Mutating a minibinder against the pks12 carrier domain

The target is the carrier domain of the non-reducing polyketide synthase pks12 from Talaromyces marneffei.

Target sequence: QSKLRIRQRILELITENSGESVSTIKDEVSLQDVGIDSLSVIELKESFEDAFSVQFGDWDFGLHLTVRELVDYVVISS

Starting minibinder: QSKAERERPAQLRKLFAPLRVAHAKFKSLVAKRDAGDDTKKIRGAIRKARKVVLKLATKLKDYFVSQGVLSKAKLAQNLLDVVRAA

A model of the two together, with the target as the first chain:
């Protein structure tokens, strides 16, 4: 299912940018809670836009966003 | 594809790589201070590391402004603000 595949890819990108394993992360966990900092969130935004061929535009991409919100936005934008 | 689009990955790597190293050093020093090692030596090292991070993060912000990517420039400004306050 494409939503599950998108979720898995998002978790892989978060892992690459945090250095923590995120395989057990619940959808309600924010980027800040998994240890993404103010620099890593910028790199993560670049990675997400490249991986999914999307641009977040004026959407408030930041440390407050949860895994669920990221998945939902990528699904809606694709 | 514009020249800017062809060069973006390489330019971003040149901006992020040194910033990542400087930021990690800065955070490590701040963590030492916040854990109780708040000596004159550590405070001096923090000031030096902060200057380096601010310079490199400003270059990243300016790059995003030059590319018209204001949302990413805002994130770079947030990084500058966090580093200044730490």

Every structure and binding outcome here comes from computational prediction, and none has been measured in the lab.

The first round puts methionine in place of Phe16 and glutamate in place of Lys27, both on the binder's first helix, and the result is a much poorer predicted binder. Phe16 rests against the target's Leu39, Ile42 and Glu43, while the slimmer methionine misses Ile42. Glutamate gives up Lys27's salt bridge to target Asp37 and brings a negative charge to an acidic surface. Either mutation could be responsible, and the starting design remains the baseline.

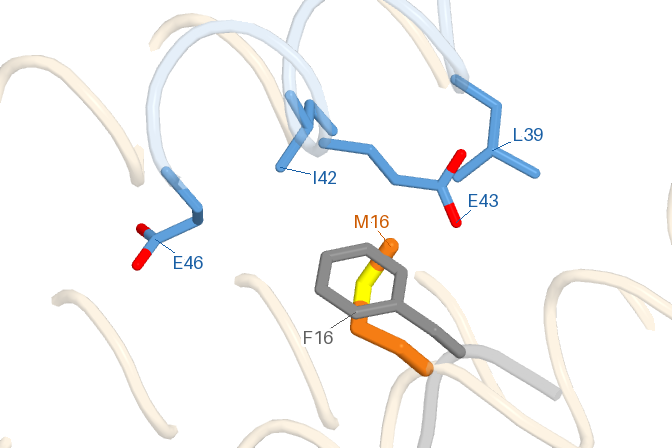
Methionine in place of Phe16 near target Leu39, Ile42, Glu43 and Glu46, with the old side chain in gray, the new one in orange and the target's residues in blue. Dashes in these pictures mark polar contacts in a single prediction; the text follows the consensus of the predictions, so the two can differ.

Proline in place of Asn78, on the third helix, is predicted to destabilize the complex severely. Both residues only graze target Ser38, and the binder's Leu75 even gains contact with target Val41, Lys45 and Phe61. The contacts don't explain the loss, but proline lacks a backbone NH for hydrogen bonding and may distort the helix.

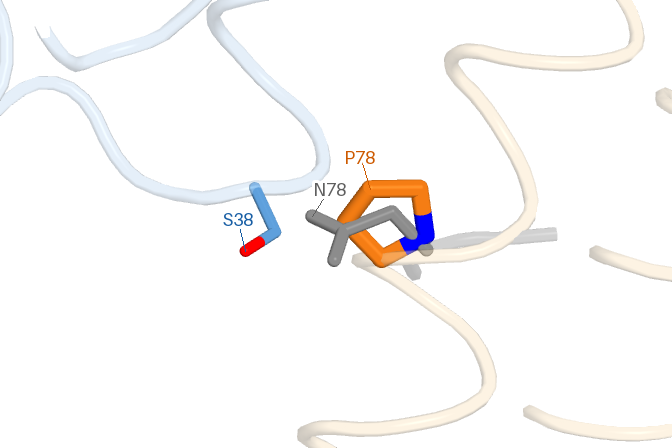
Proline in place of Asn78, beside target Ser38.

Next come alanine in place of Leu60, on the second helix, and methionine in place of Ala76, on the third. Together they make a poorer predicted binder. Both original residues lie at the edge of target Ile42. Methionine now packs against it, while alanine loses touch. Removing the leucine may hollow out the binder's core, or methionine may crowd it.

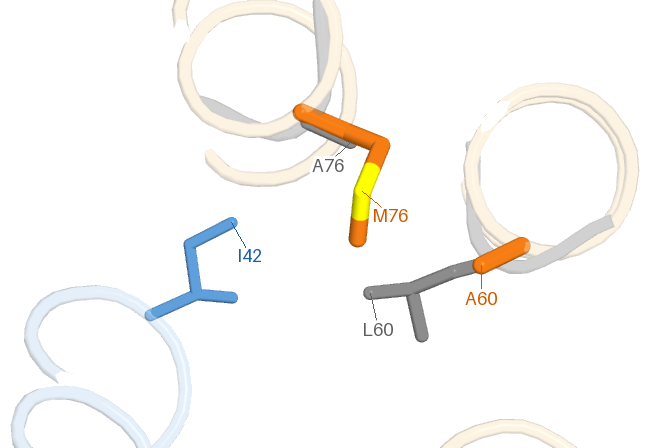
Alanine in place of Leu60 and methionine in place of Ala76, around target Ile42.

With tyrosine in place of Phe16 and leucine in place of Lys27, predicted binding is essentially unchanged, so the baseline stays. Tyrosine keeps target Leu39 and Glu43, and trades Ile42 for packing and a hydrogen bond with Glu46. Leucine cannot form the salt bridge to target Asp37, though the binder's His23 moves against that residue. The salt bridge is either dispensable or offset by the new contacts.

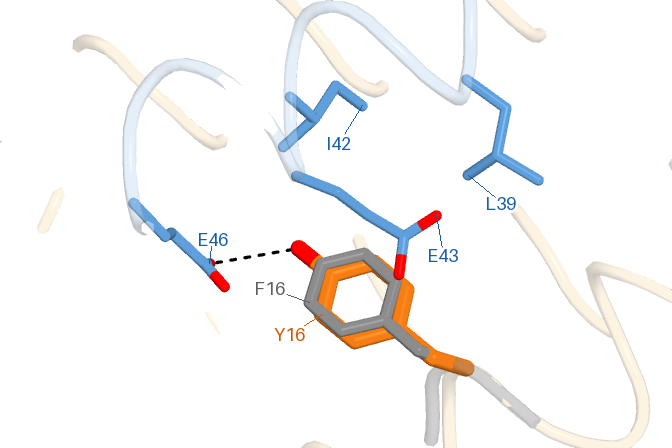
Tyrosine in place of Phe16, with target Leu39, Ile42, Glu43 and Glu46.

Aspartate in place of Leu60, on its own, gives a far poorer predicted binder. The leucine only brushes target Ile42, yet with aspartate the binder can no longer be placed reliably on the target. A charge here probably disrupts hydrophobic packing that supports the binding face.

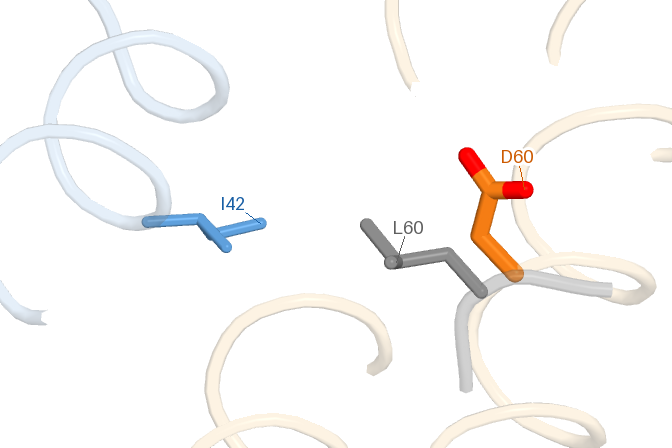
Aspartate in place of Leu60, near target Ile42.

The next round tries lysine in place of Leu12, on the first helix, and isoleucine in place of Leu79, on the third. The pair is predicted to destabilize the complex greatly. Lysine keeps the packing on target Glu46 and adds a salt bridge, while isoleucine keeps target Ser38 and Leu39 and adds Ile42. These apparent gains don't account for the outcome. Partly burying a lysine may be costly, and beta-branched isoleucine suits a helix less well than leucine does.

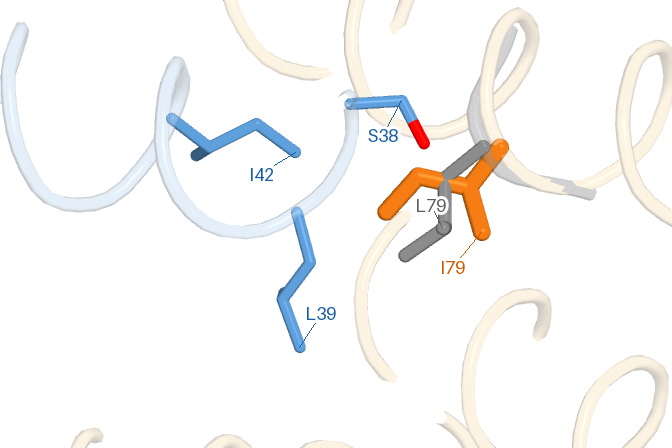
Isoleucine in place of Leu79, with target Ser38, Leu39 and Ile42.

Methionine in place of Leu19, on the first helix, plus arginine in place of Lys72, on the third, yields a poorer predicted binder. Methionine covers target Leu39 as leucine did. Arginine preserves the salt bridges to target Glu46 and Glu49, but where lysine packed along target Lys45, it brings its positive charge close. That repulsion may outweigh new contacts from the binder's His23 and Leu75, though the methionine could also contribute.

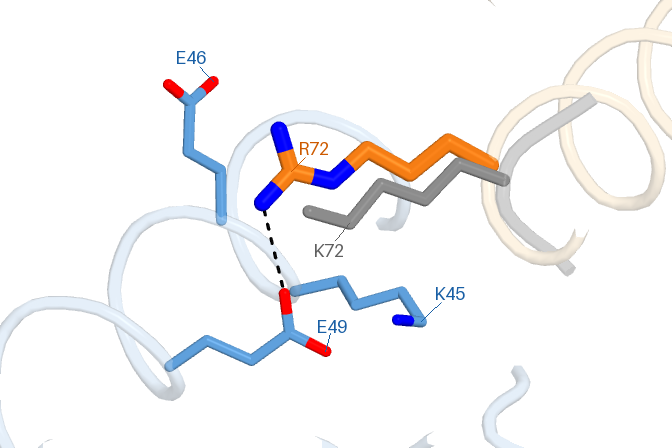
Arginine in place of Lys72, with target Lys45, Glu46 and Glu49.

Tyrosine in place of Val82, near the end of the third helix, is predicted to destabilize the complex. Like valine, the ring makes only glancing contact with target Ser38. The extra bulk finds no new partner, and the contacts offer no clear reason for the decline.

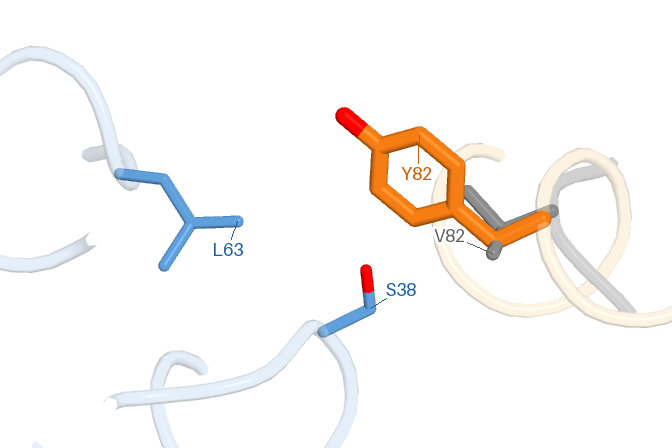
Tyrosine in place of Val82, with target Ser38 and Leu63.

A much poorer predicted binder comes from asparagine in place of Leu75 combined with glutamate in place of Ala76. In the baseline, Leu75 lies against target Ile42 and Ala76 just reaches it. The variant has no dependable binding position, plausibly because polar and charged groups now face a nonpolar patch.

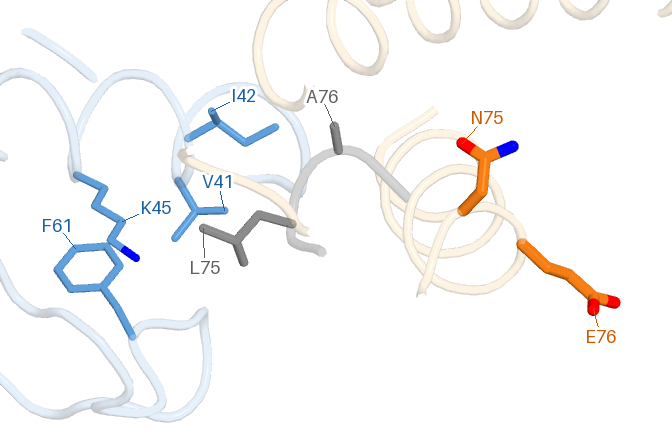
Asparagine in place of Leu75 and glutamate in place of Ala76, overlaid on the baseline's pose, with target Val41, Ile42, Lys45 and Phe61.

Serine in place of Lys72 is predicted to stabilize the complex. The salt bridges to target Glu46 and Glu49 disappear, but serine hydrogen-bonds to target Lys45, and the binder's Leu79 gains packing on Ile42. Exposed salt bridges often contribute little, and a small neutral partner seems to suit Lys45 better than a long positive one, a reading that also fits the arginine variant. The Ser72 design becomes the baseline.

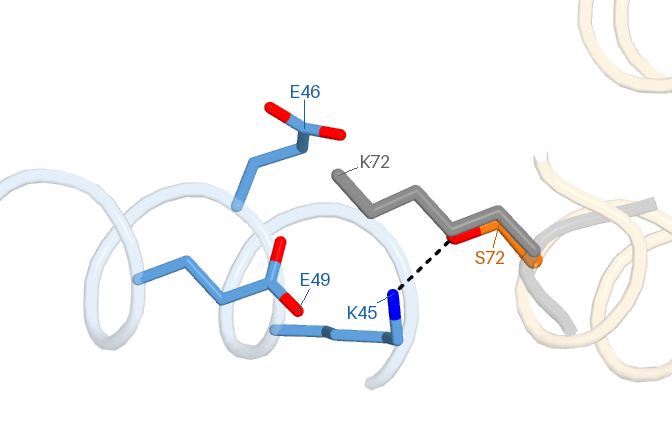
Serine in place of Lys72, with target Lys45, Glu46 and Glu49.

Lysine in place of Pro9, on the first helix, and tyrosine in place of Phe64, on the second, together make a better predicted binder. Proline had no lasting contact, whereas lysine forms a salt bridge with target Asp50 and may also steady the helix. Tyrosine retains the packing on target Ile42 and extends to Glu46, where its hydroxyl makes a hydrogen bond. These gains apparently outweigh Leu79 slipping off Ile42 and the binder's Glu5 approaching the like-charged Asp50. Neither mutation can be credited alone, and both join Ser72 in the baseline.

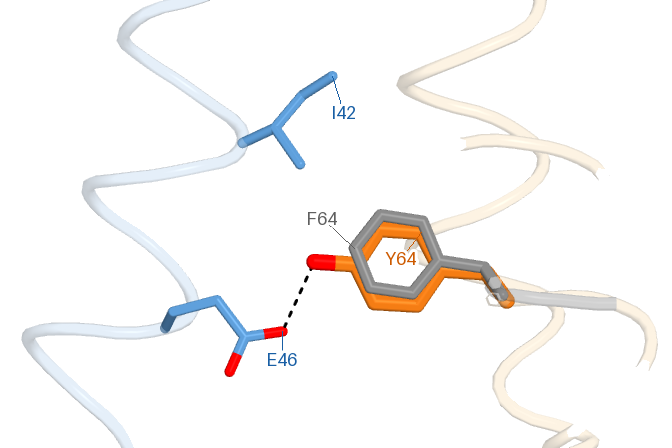
Tyrosine in place of Phe64, with target Ile42 and Glu46.

Predicted binding holds about level with tyrosine in place of His23, on the first helix. The larger ring keeps histidine's contact with target Leu39 and also reaches Asp37. Covering more of this edge brings no evident benefit, so histidine stays.

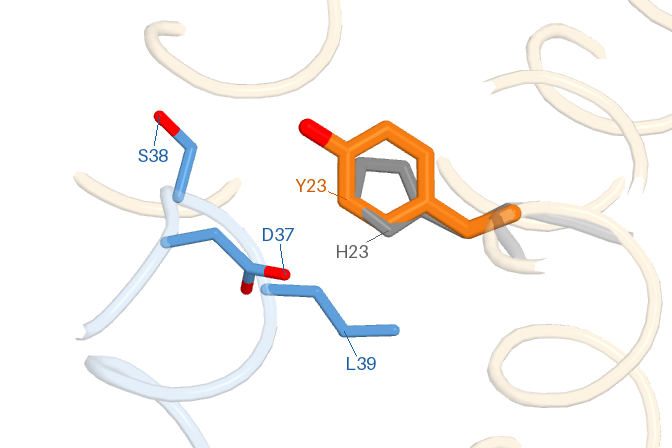
Tyrosine in place of His23, with target Asp37, Ser38 and Leu39.

Asparagine in place of Lys9, paired with arginine in place of Phe16, is predicted to destabilize the complex. Asparagine loses the salt bridge to target Asp50. Arginine forms one with target Glu46 but abandons the ring's packing on Leu39, Ile42 and Glu43. Meanwhile the binder's Arg8 loses its own bridge to Glu46, and Leu60 comes away from Ile42. The new charge pair seems to displace an existing one at the price of hydrophobic contact, though the lost lysine may matter too.

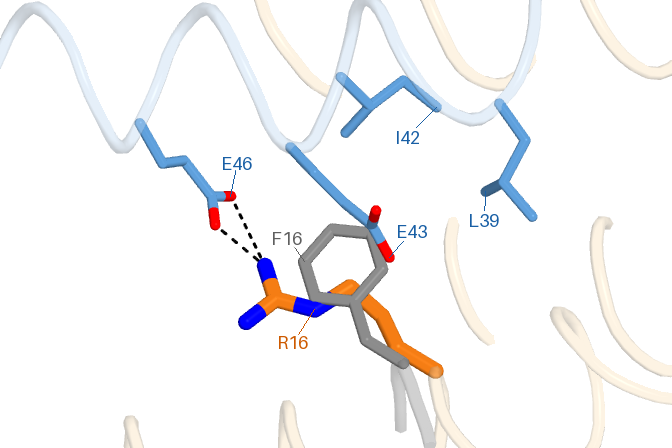
Arginine in place of Phe16, with target Leu39, Ile42, Glu43 and Glu46.

Phenylalanine in place of Leu19, along with leucine in place of Lys27, makes a far poorer predicted binder. The ring still sits on target Leu39, while leucine again forfeits the salt bridge to Asp37. Since Leu27 was tolerated earlier, a poor fit for the bulky ring is a reasonable suspicion. However, that earlier variant carried Tyr16 and came from a different baseline, so the cause remains open.

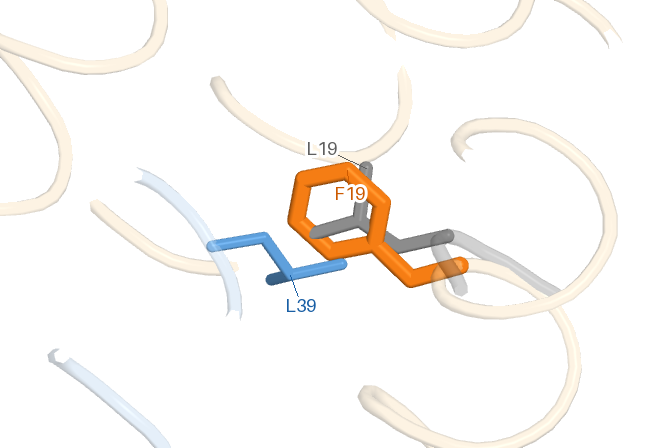
Phenylalanine in place of Leu19, against target Leu39.

On the third helix, threonine in place of Ser71 and leucine in place of Val82 leave the predicted stability of the complex much the same. Threonine keeps serine's hydrogen bond to the backbone of target Gly57, drops the one to Lys45 and packs against Asp58. Leucine still only skims target Ser38, and the binder's Leu75 loses target Phe61. Gains and losses may cancel, and neither mutation is kept.

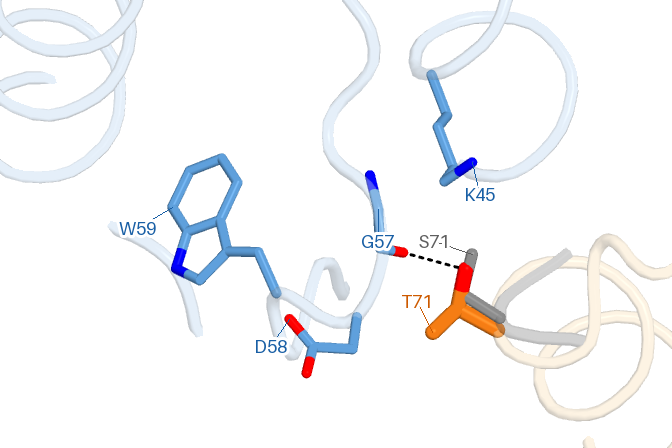
Threonine in place of Ser71, with target Lys45, Gly57, Asp58 and Trp59.

Threonine in place of Asn78 is neither a better nor a poorer predicted binder to any clear degree, and the baseline stands. It touches target Ser38 as lightly as asparagine does. This supports the idea that proline's trouble here lay in the backbone.

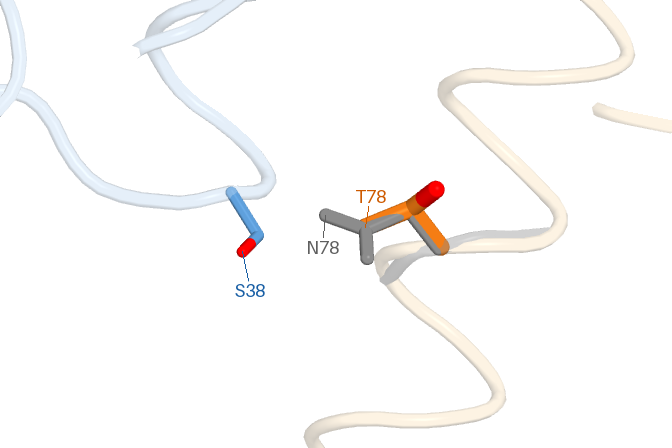
Threonine in place of Asn78, beside target Ser38.

The best design overall carries lysine in place of Pro9, tyrosine in place of Phe64 and serine in place of Lys72. It is a far better predicted binder than the starting design, and its interface is modelled with confidence.

Final minibinder: QSKAERERKAQLRKLFAPLRVAHAKFKSLVAKRDAGDDTKKIRGAIRKARKVVLKLATKLKDYYVSQGVLSSAKLAQNLLDVVRAA

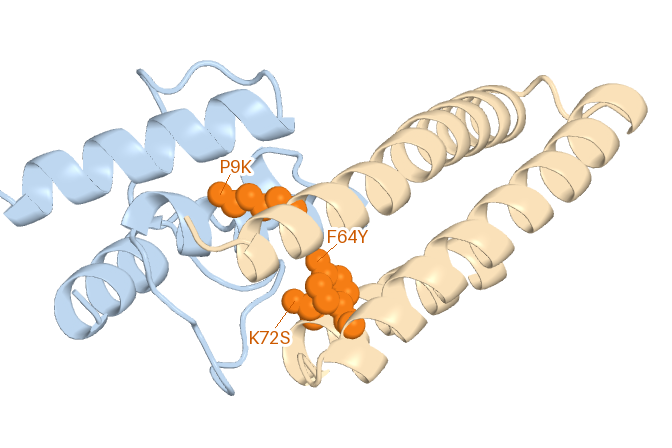
The whole final complex, with the target in pale blue, the binder in pale orange and the side chains that differ from the start as orange spheres.

The predictions favor a binder that covers the target's Leu39 and Ile42 with well-fitted hydrophobic side chains. On the binder, that means an aromatic ring at 16, leucines at 19, 60, 75 and 79, and histidine or tyrosine at 23. Leucine at 12 and tyrosine at 64 lie against target Glu46, with the tyrosine adding a hydrogen bond. Several of these preferences rest on paired mutations and are tentative.

Around that center, the favored design meets the target's acidic residues with positive charges: binder Arg8 with Glu46, Lys9 with Asp50, Arg20 with Glu43, Lys27 with Asp37 and Lys74 with Asp60. Near target Lys45, the predictions prefer small hydroxyl side chains, with serine at 72 and serine or threonine at 71. They disfavor a long positive residue at 72, polar or charged replacements in the hydrophobic center, proline at 78 and a bulky ring at 82, and they give no reliable reward for simply adding contacts.